# Substitutions in a minibinder against a DUF523 domain-containing protein

The surface that the binder covers on this bacterial DUF523 domain-containing protein consists largely of loops, with a short helix and strand alongside. It offers exposed backbone, hydrophobic side chains and scattered charges. All structures and binding effects described here are computed, not measured.

Target sequence: MRRSKRVVFLAHCILNGNSKVMGLTLYGGAMKSVVNEHLNKGTGMIQLPCPETTFIGLRRWGMSKNQYDTANYRRHCRNLLIPYVEQMKEYQSDGYILEGIIGIDGSPSCGVNYVSMGYKGGMIDEADKQASMLSEQAGQGIYIEELKKLLNEYKIQVEFLAVDEKAQVE

Starting binder sequence: SKLLKLIKEKKEEIKKAAEGLSEKDYQYILRNFNYVAALLVMRLKQKGDMSEEKLMKMLMISYEEALEAVEYYKENQ

The 77-residue binder has three helices. Helix 2 runs across the target from R59 to E136, helix 1 lies near target residues 125–128, and helix 3 meets the M22–L26 loop and the C-terminal end. Each candidate carries substitutions in the binder and is compared with the baseline, the best design up to that point.

## Y35N + A38G

In helix 2, Y35 lies against target G62, M63, Y119 and I124 and hydrogen-bonds to the M63 backbone, while A38 touches target A127. Binding-wise, the variant is predicted to be severely impaired. N35 trades those contacts for a hydrogen bond to target Q130, and binder N32 loses its bonds to the target backbone. Removing the ring probably leaves a gap, and glycine may destabilize the helix.

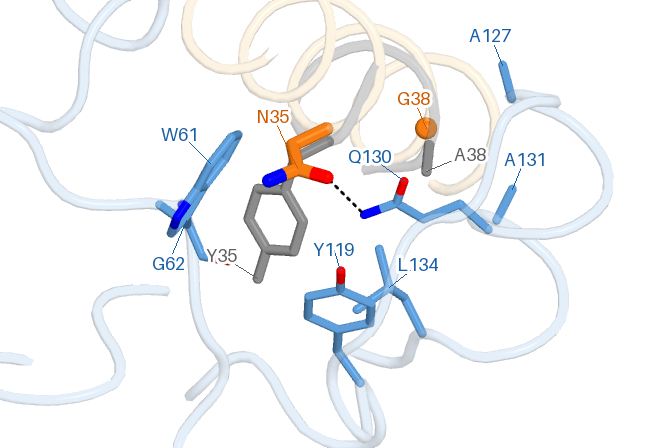
Y35N + A38G near target G62, Y119, A127 and Q130, with old side chains gray, new ones orange and target residues blue. In every panel, a dashed line is a polar contact in that particular model; some don't hold up in repeat predictions, and the text doesn't count them.

## Q27E + V41I

Also in helix 2, Q27 grazes target M123 and V41 rests on target A131. Under this pair, predicted affinity moves upward, and the candidate becomes the baseline. E27 has no persistent contact, whereas I41 spans target A127, D128 and A131. The larger side chain plausibly covers that helix better, although neither substitution is tested alone.

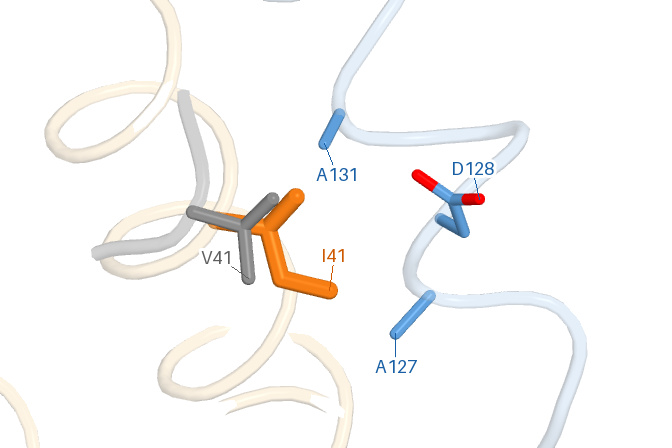
V41I beside target A127, D128 and A131.

## R31Q + N34Q

Binder R31 contacts target W61 and hydrogen-bonds to the G122 backbone; N34 bonds to the backbone of target M123 and D125. Consider the pair of glutamines, which is predicted to leave binding about the same. Q31 retains W61, and Q34 bonds to target Q130 and the I124 backbone. The new bonds may offset those lost, and the baseline stands.

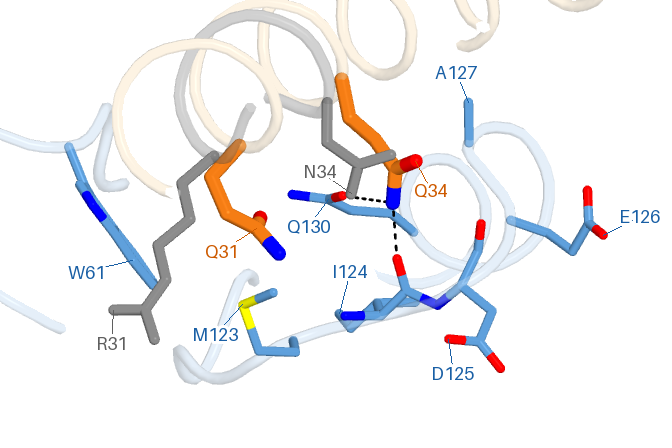
R31Q + N34Q among target W61, M123, I124 and Q130.

## R31Y + N32Y

Next to R31 and its W61 contact, binder N32 touches target M22 and hydrogen-bonds to the backbone of R60 and G62. The two tyrosines appear detrimental to predicted binding. Both meet W61, but the backbone bonds from both positions disappear, and binder Y28 and I29 lose M22. Aromatic bulk seems a poor replacement for an amide fitted to the loop.

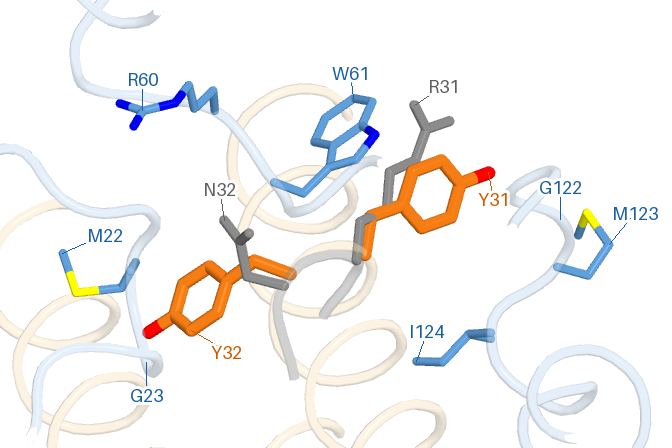
R31Y + N32Y around target M22, R60 and W61.

## K24E + R31H

K24, in helix 2, only brushes target R59, and R31 lies against target W61 and G122. What the pair does, in the model, is boost binding, so it joins Q27E + V41I in the baseline. E24 forms a salt bridge with R59, while H31 keeps W61 without the G122 bond. Elsewhere, binder K15 gains target I124 and N34 bonds to target Q130. Replacing a like charge with an opposite one is a likely contributor, but the histidine may also help.

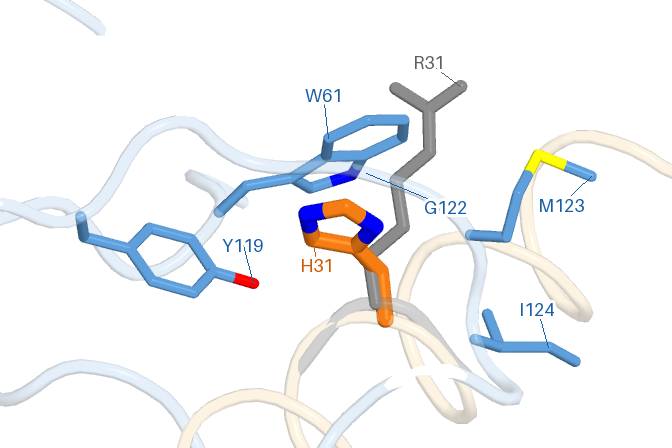
R31H near target W61 and G122.

## N34K + K57Y

N34 now bonds to target Q130 and the M123 backbone and touches I124 and A127; K57, in helix 3, touches target V169. The predicted binding outcome, relative to the baseline, is a loss. Y57 retains V169, but K34 has only a salt bridge to target D125, and binder K15 loses its own bridge to that residue. The lysines may compete for one partner.

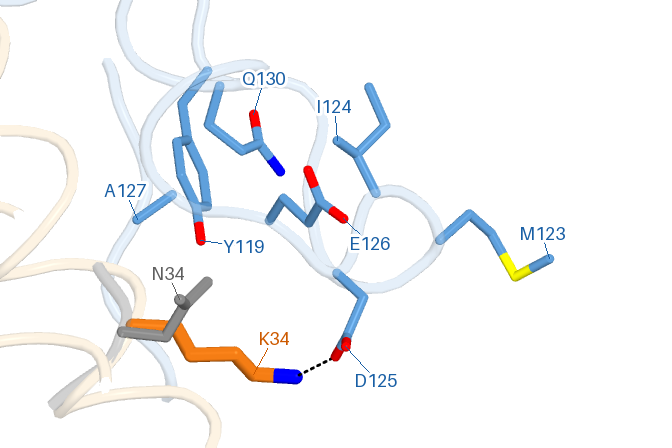
N34K near target M123, D125 and Q130.

## L30F + K54Y

L30 in helix 2 leans on target I124, and K54 in helix 3 bonds to the backbone of target K166 and V169. Binding-wise, the variant is predicted to be impaired. F30 keeps I124, while Y54 touches both of the lysine's partners but bonds only to K166. The binder also loses the E24 salt bridge and the contacts of K11 and K15 with I124, so the cost may be distributed.

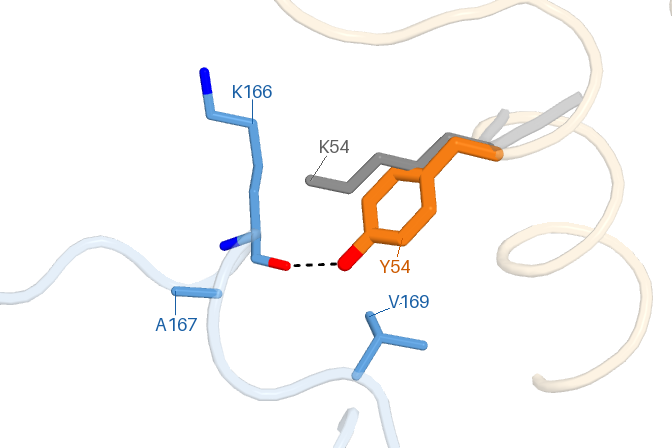
K54Y beside target K166 and V169.

## Y35F + Q46R

Y35 sits against target G62, M63 and Y119 and bonds to the M63 backbone; Q46, late in helix 2, skims target S135 and E136. Under these substitutions, computed affinity moves downward. F35 preserves the ring contacts without the hydrogen bond, and R46 pairs with E136. The tyrosine hydroxyl may therefore be worth more than an extra peripheral salt bridge.

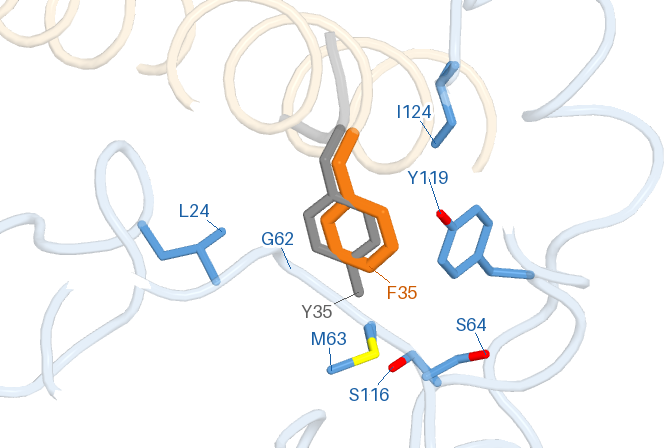
Y35F among target G62, M63, Y119 and I124.

## L30I + E65K

L30 contacts target I124, while E65 in helix 3 touches target M22 and bonds to the G23 backbone. Consider this pair, which is expected to worsen binding. Both new side chains make only glancing contact. Lysine cannot accept a backbone hydrogen bond as glutamate can, and isoleucine's branching may keep it from reaching I124.

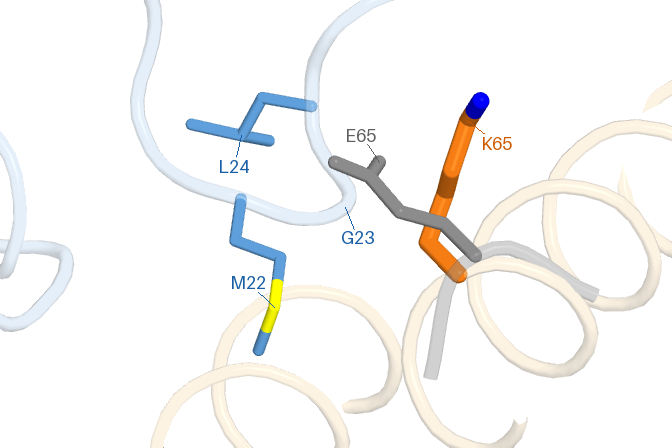
E65K beside target M22 and G23.

## A38E + M42I

A38 nestles against target A127, Q130 and A131, and M42, a turn further on, reaches target A131, L134, S135 and E136. The pair appears strongly detrimental to predicted binding. E38 loses the alanine's contacts, and I42 keeps only L134 and S135. A carboxylate probably cannot fit this close approach between helices, and isoleucine lacks methionine's reach.

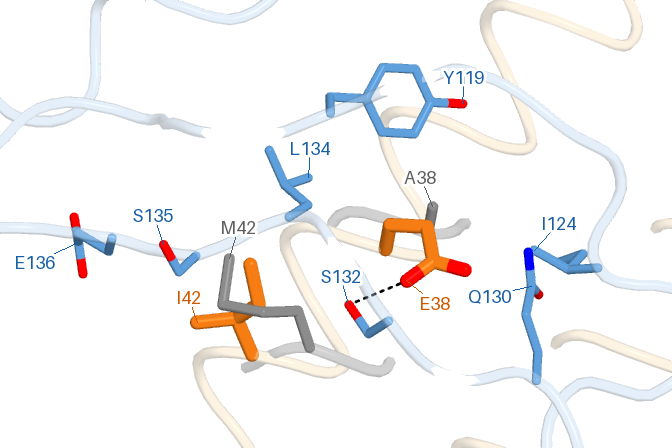
A38E + M42I near target Q130, L134, S135 and E136.

## K15L + A38S

K15 in helix 1 touches target I124 and pairs with D125; A38 faces target A127, Q130 and A131. What the substitutions do is reduce predicted binding. L15 finds no stable partner, although S38 bonds to Q130 and the A127 backbone. The lost salt bridge, or the cost of burying a hydroxyl, may outweigh these bonds.

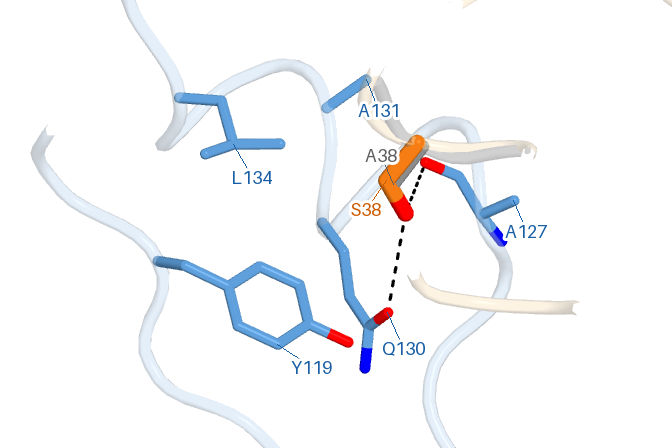
A38S against target A127, Q130 and A131.

## N34F + Q46Y

N34 bonds to target Q130 and the M123 backbone, whereas Q46 hardly reaches the target. Against the baseline, the computed binding outcome is a loss. F34 still touches target I124 and A127 but cannot make either bond, and Y46 has no lasting contact. Position 34 seems to need polar groups as well as shape.

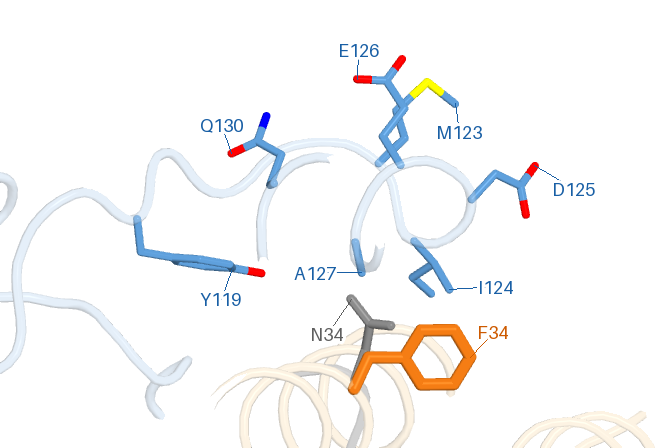
N34F near target I124, A127 and Q130.

## Y28V + I41R

Y28 in helix 2 spans target M22 and R59, and I41 covers target A127, D128 and A131. Binding-wise, the modelled variant is impaired. V28 loses M22, while R41 gains a salt bridge to D128 but gives up A127. An exposed ion pair probably does not repay the lost hydrophobic cover.

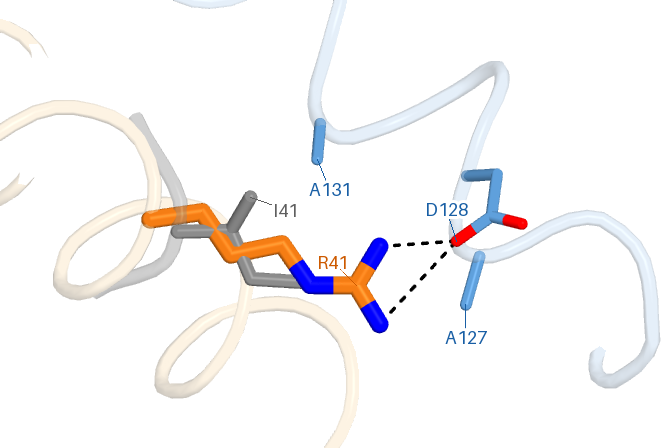
I41R beside target A127, D128 and A131.

## Y28F + Y35I

Y28 lies across target M22 and R59, and Y35 engages target G62, M63 and Y119. Under this pair, predicted affinity moves sharply downward. F28 retains its contacts and adds target R60, but I35 reaches only G62. Losing the ring and hydroxyl at 35 is the likelier cause, in line with the earlier asparagine candidate.

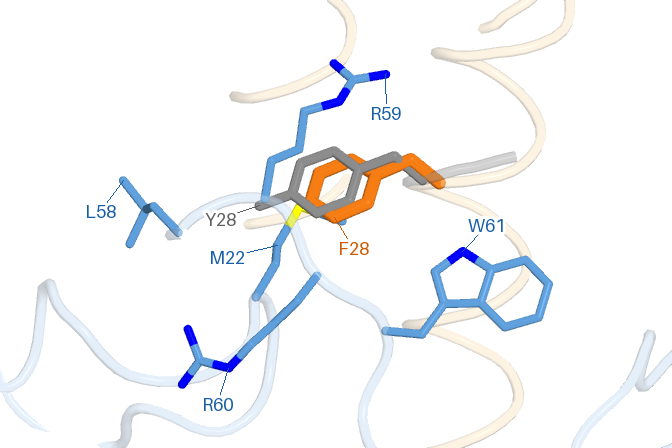
Y28F near target M22, R59 and R60.

## H31W + N32I

H31 touches target W61, and N32 bonds to the backbone of target R60 and G62. Consider the two hydrophobic replacements, which are predicted to worsen binding greatly. W31 extends to target G121 and G122, and I32 meets target V21, M22 and W61, but both backbone bonds vanish. As with Y32, the loop's polar groups may be left covered without a partner.

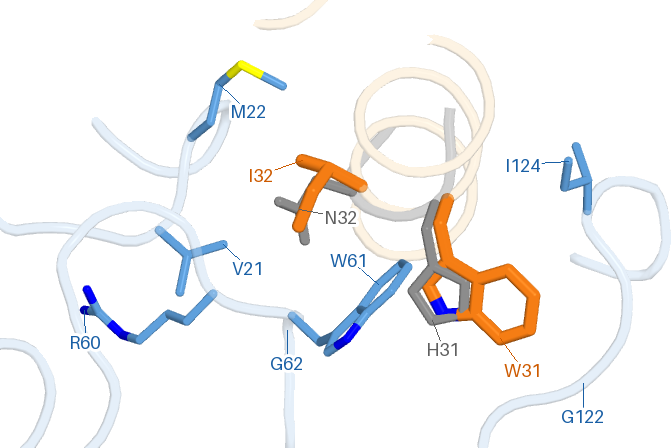
H31W + N32I among target V21, M22, W61 and G122.

## N34F + E65T

N34 bonds to target Q130 and the M123 backbone, and E65 to the backbone of target G23. The combination appears detrimental to computed binding. F34 keeps only target I124 and T65 only target M22. Phenylalanine has no polar group, and threonine is probably too short to replace the glutamate's bond.

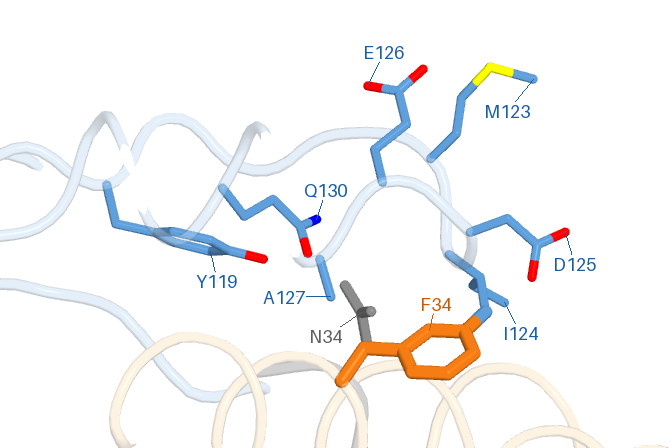
N34F beside target M123, I124 and Q130.

## Y26I + Y73E

Y26 in helix 2 grazes target I124, and Y73 in helix 3 hydrogen-bonds to target R59. What this pair does, by prediction, is reduce binding. I26 has no steady partner, while E73 forms a salt bridge with R59, which binder E24 and D25 already serve in the baseline. Binder K15 loses its target contacts, as in many other candidates, but the local changes do not clearly explain the result.

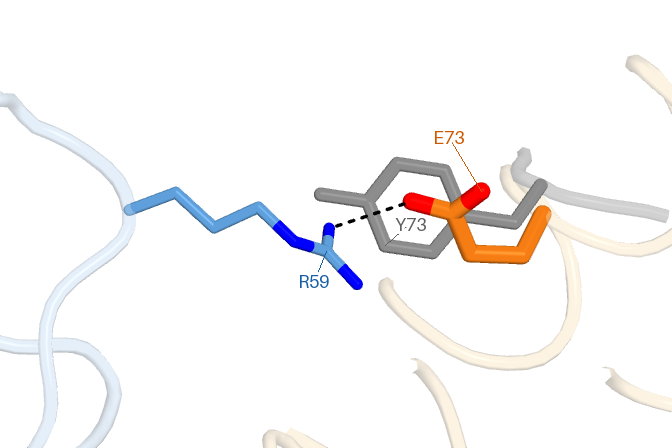
Y73E beside target R59.

## The resulting design

The best design carries K24E, Q27E, R31H and V41I. It is predicted to bind far better than the starting binder, and its interface is modelled with confidence.

Final binder sequence: SKLLKLIKEKKEEIKKAAEGLSEEDYEYILHNFNYVAALLIMRLKQKGDMSEEKLMKMLMISYEEALEAVEYYKENQ

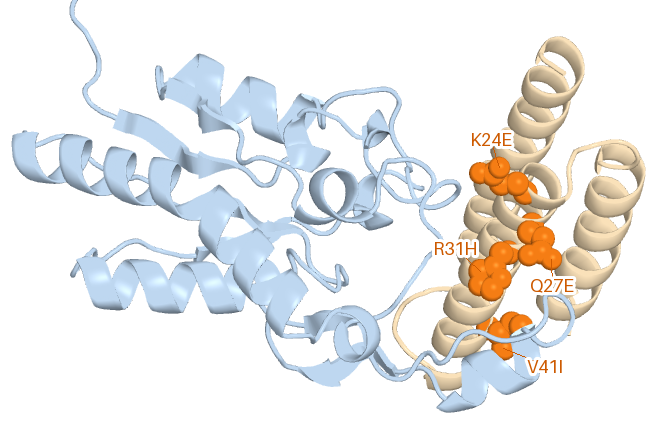
The final complex, with the target pale blue, the binder pale orange and the side chains that differ from the start as orange spheres.

## What the target wants from a binder

Because all substitutions come in pairs, preferences at single positions are inferences. The predictions favor a helix 2 that satisfies the target's exposed backbone: asparagine at 32 for R60 and G62, tyrosine at 35 for M63, and an amide at 34 for the loop around I124. Against the target's short helix and adjoining strand, they favor alanine at 38, isoleucine at 41 and methionine at 42.

Around this core, the favored arrangement has acidic residues at 24 and 25 facing target R59, a ring at 28, histidine at 31 against target W61, and leucine at 30 against target I124. K15 pairs with target D125, while K54 and E65 reach the target backbone from helix 3.

The predictions argue against hydrophobic or aromatic replacements at 32 and 34, loss of the ring or hydroxyl at 35, and glycine or polar residues at 38. Candidates that add salt bridges at 34, 41, 46 or 73 all fare worse, suggesting that a new charge pair is not worth the loss of close packing or backbone hydrogen bonds.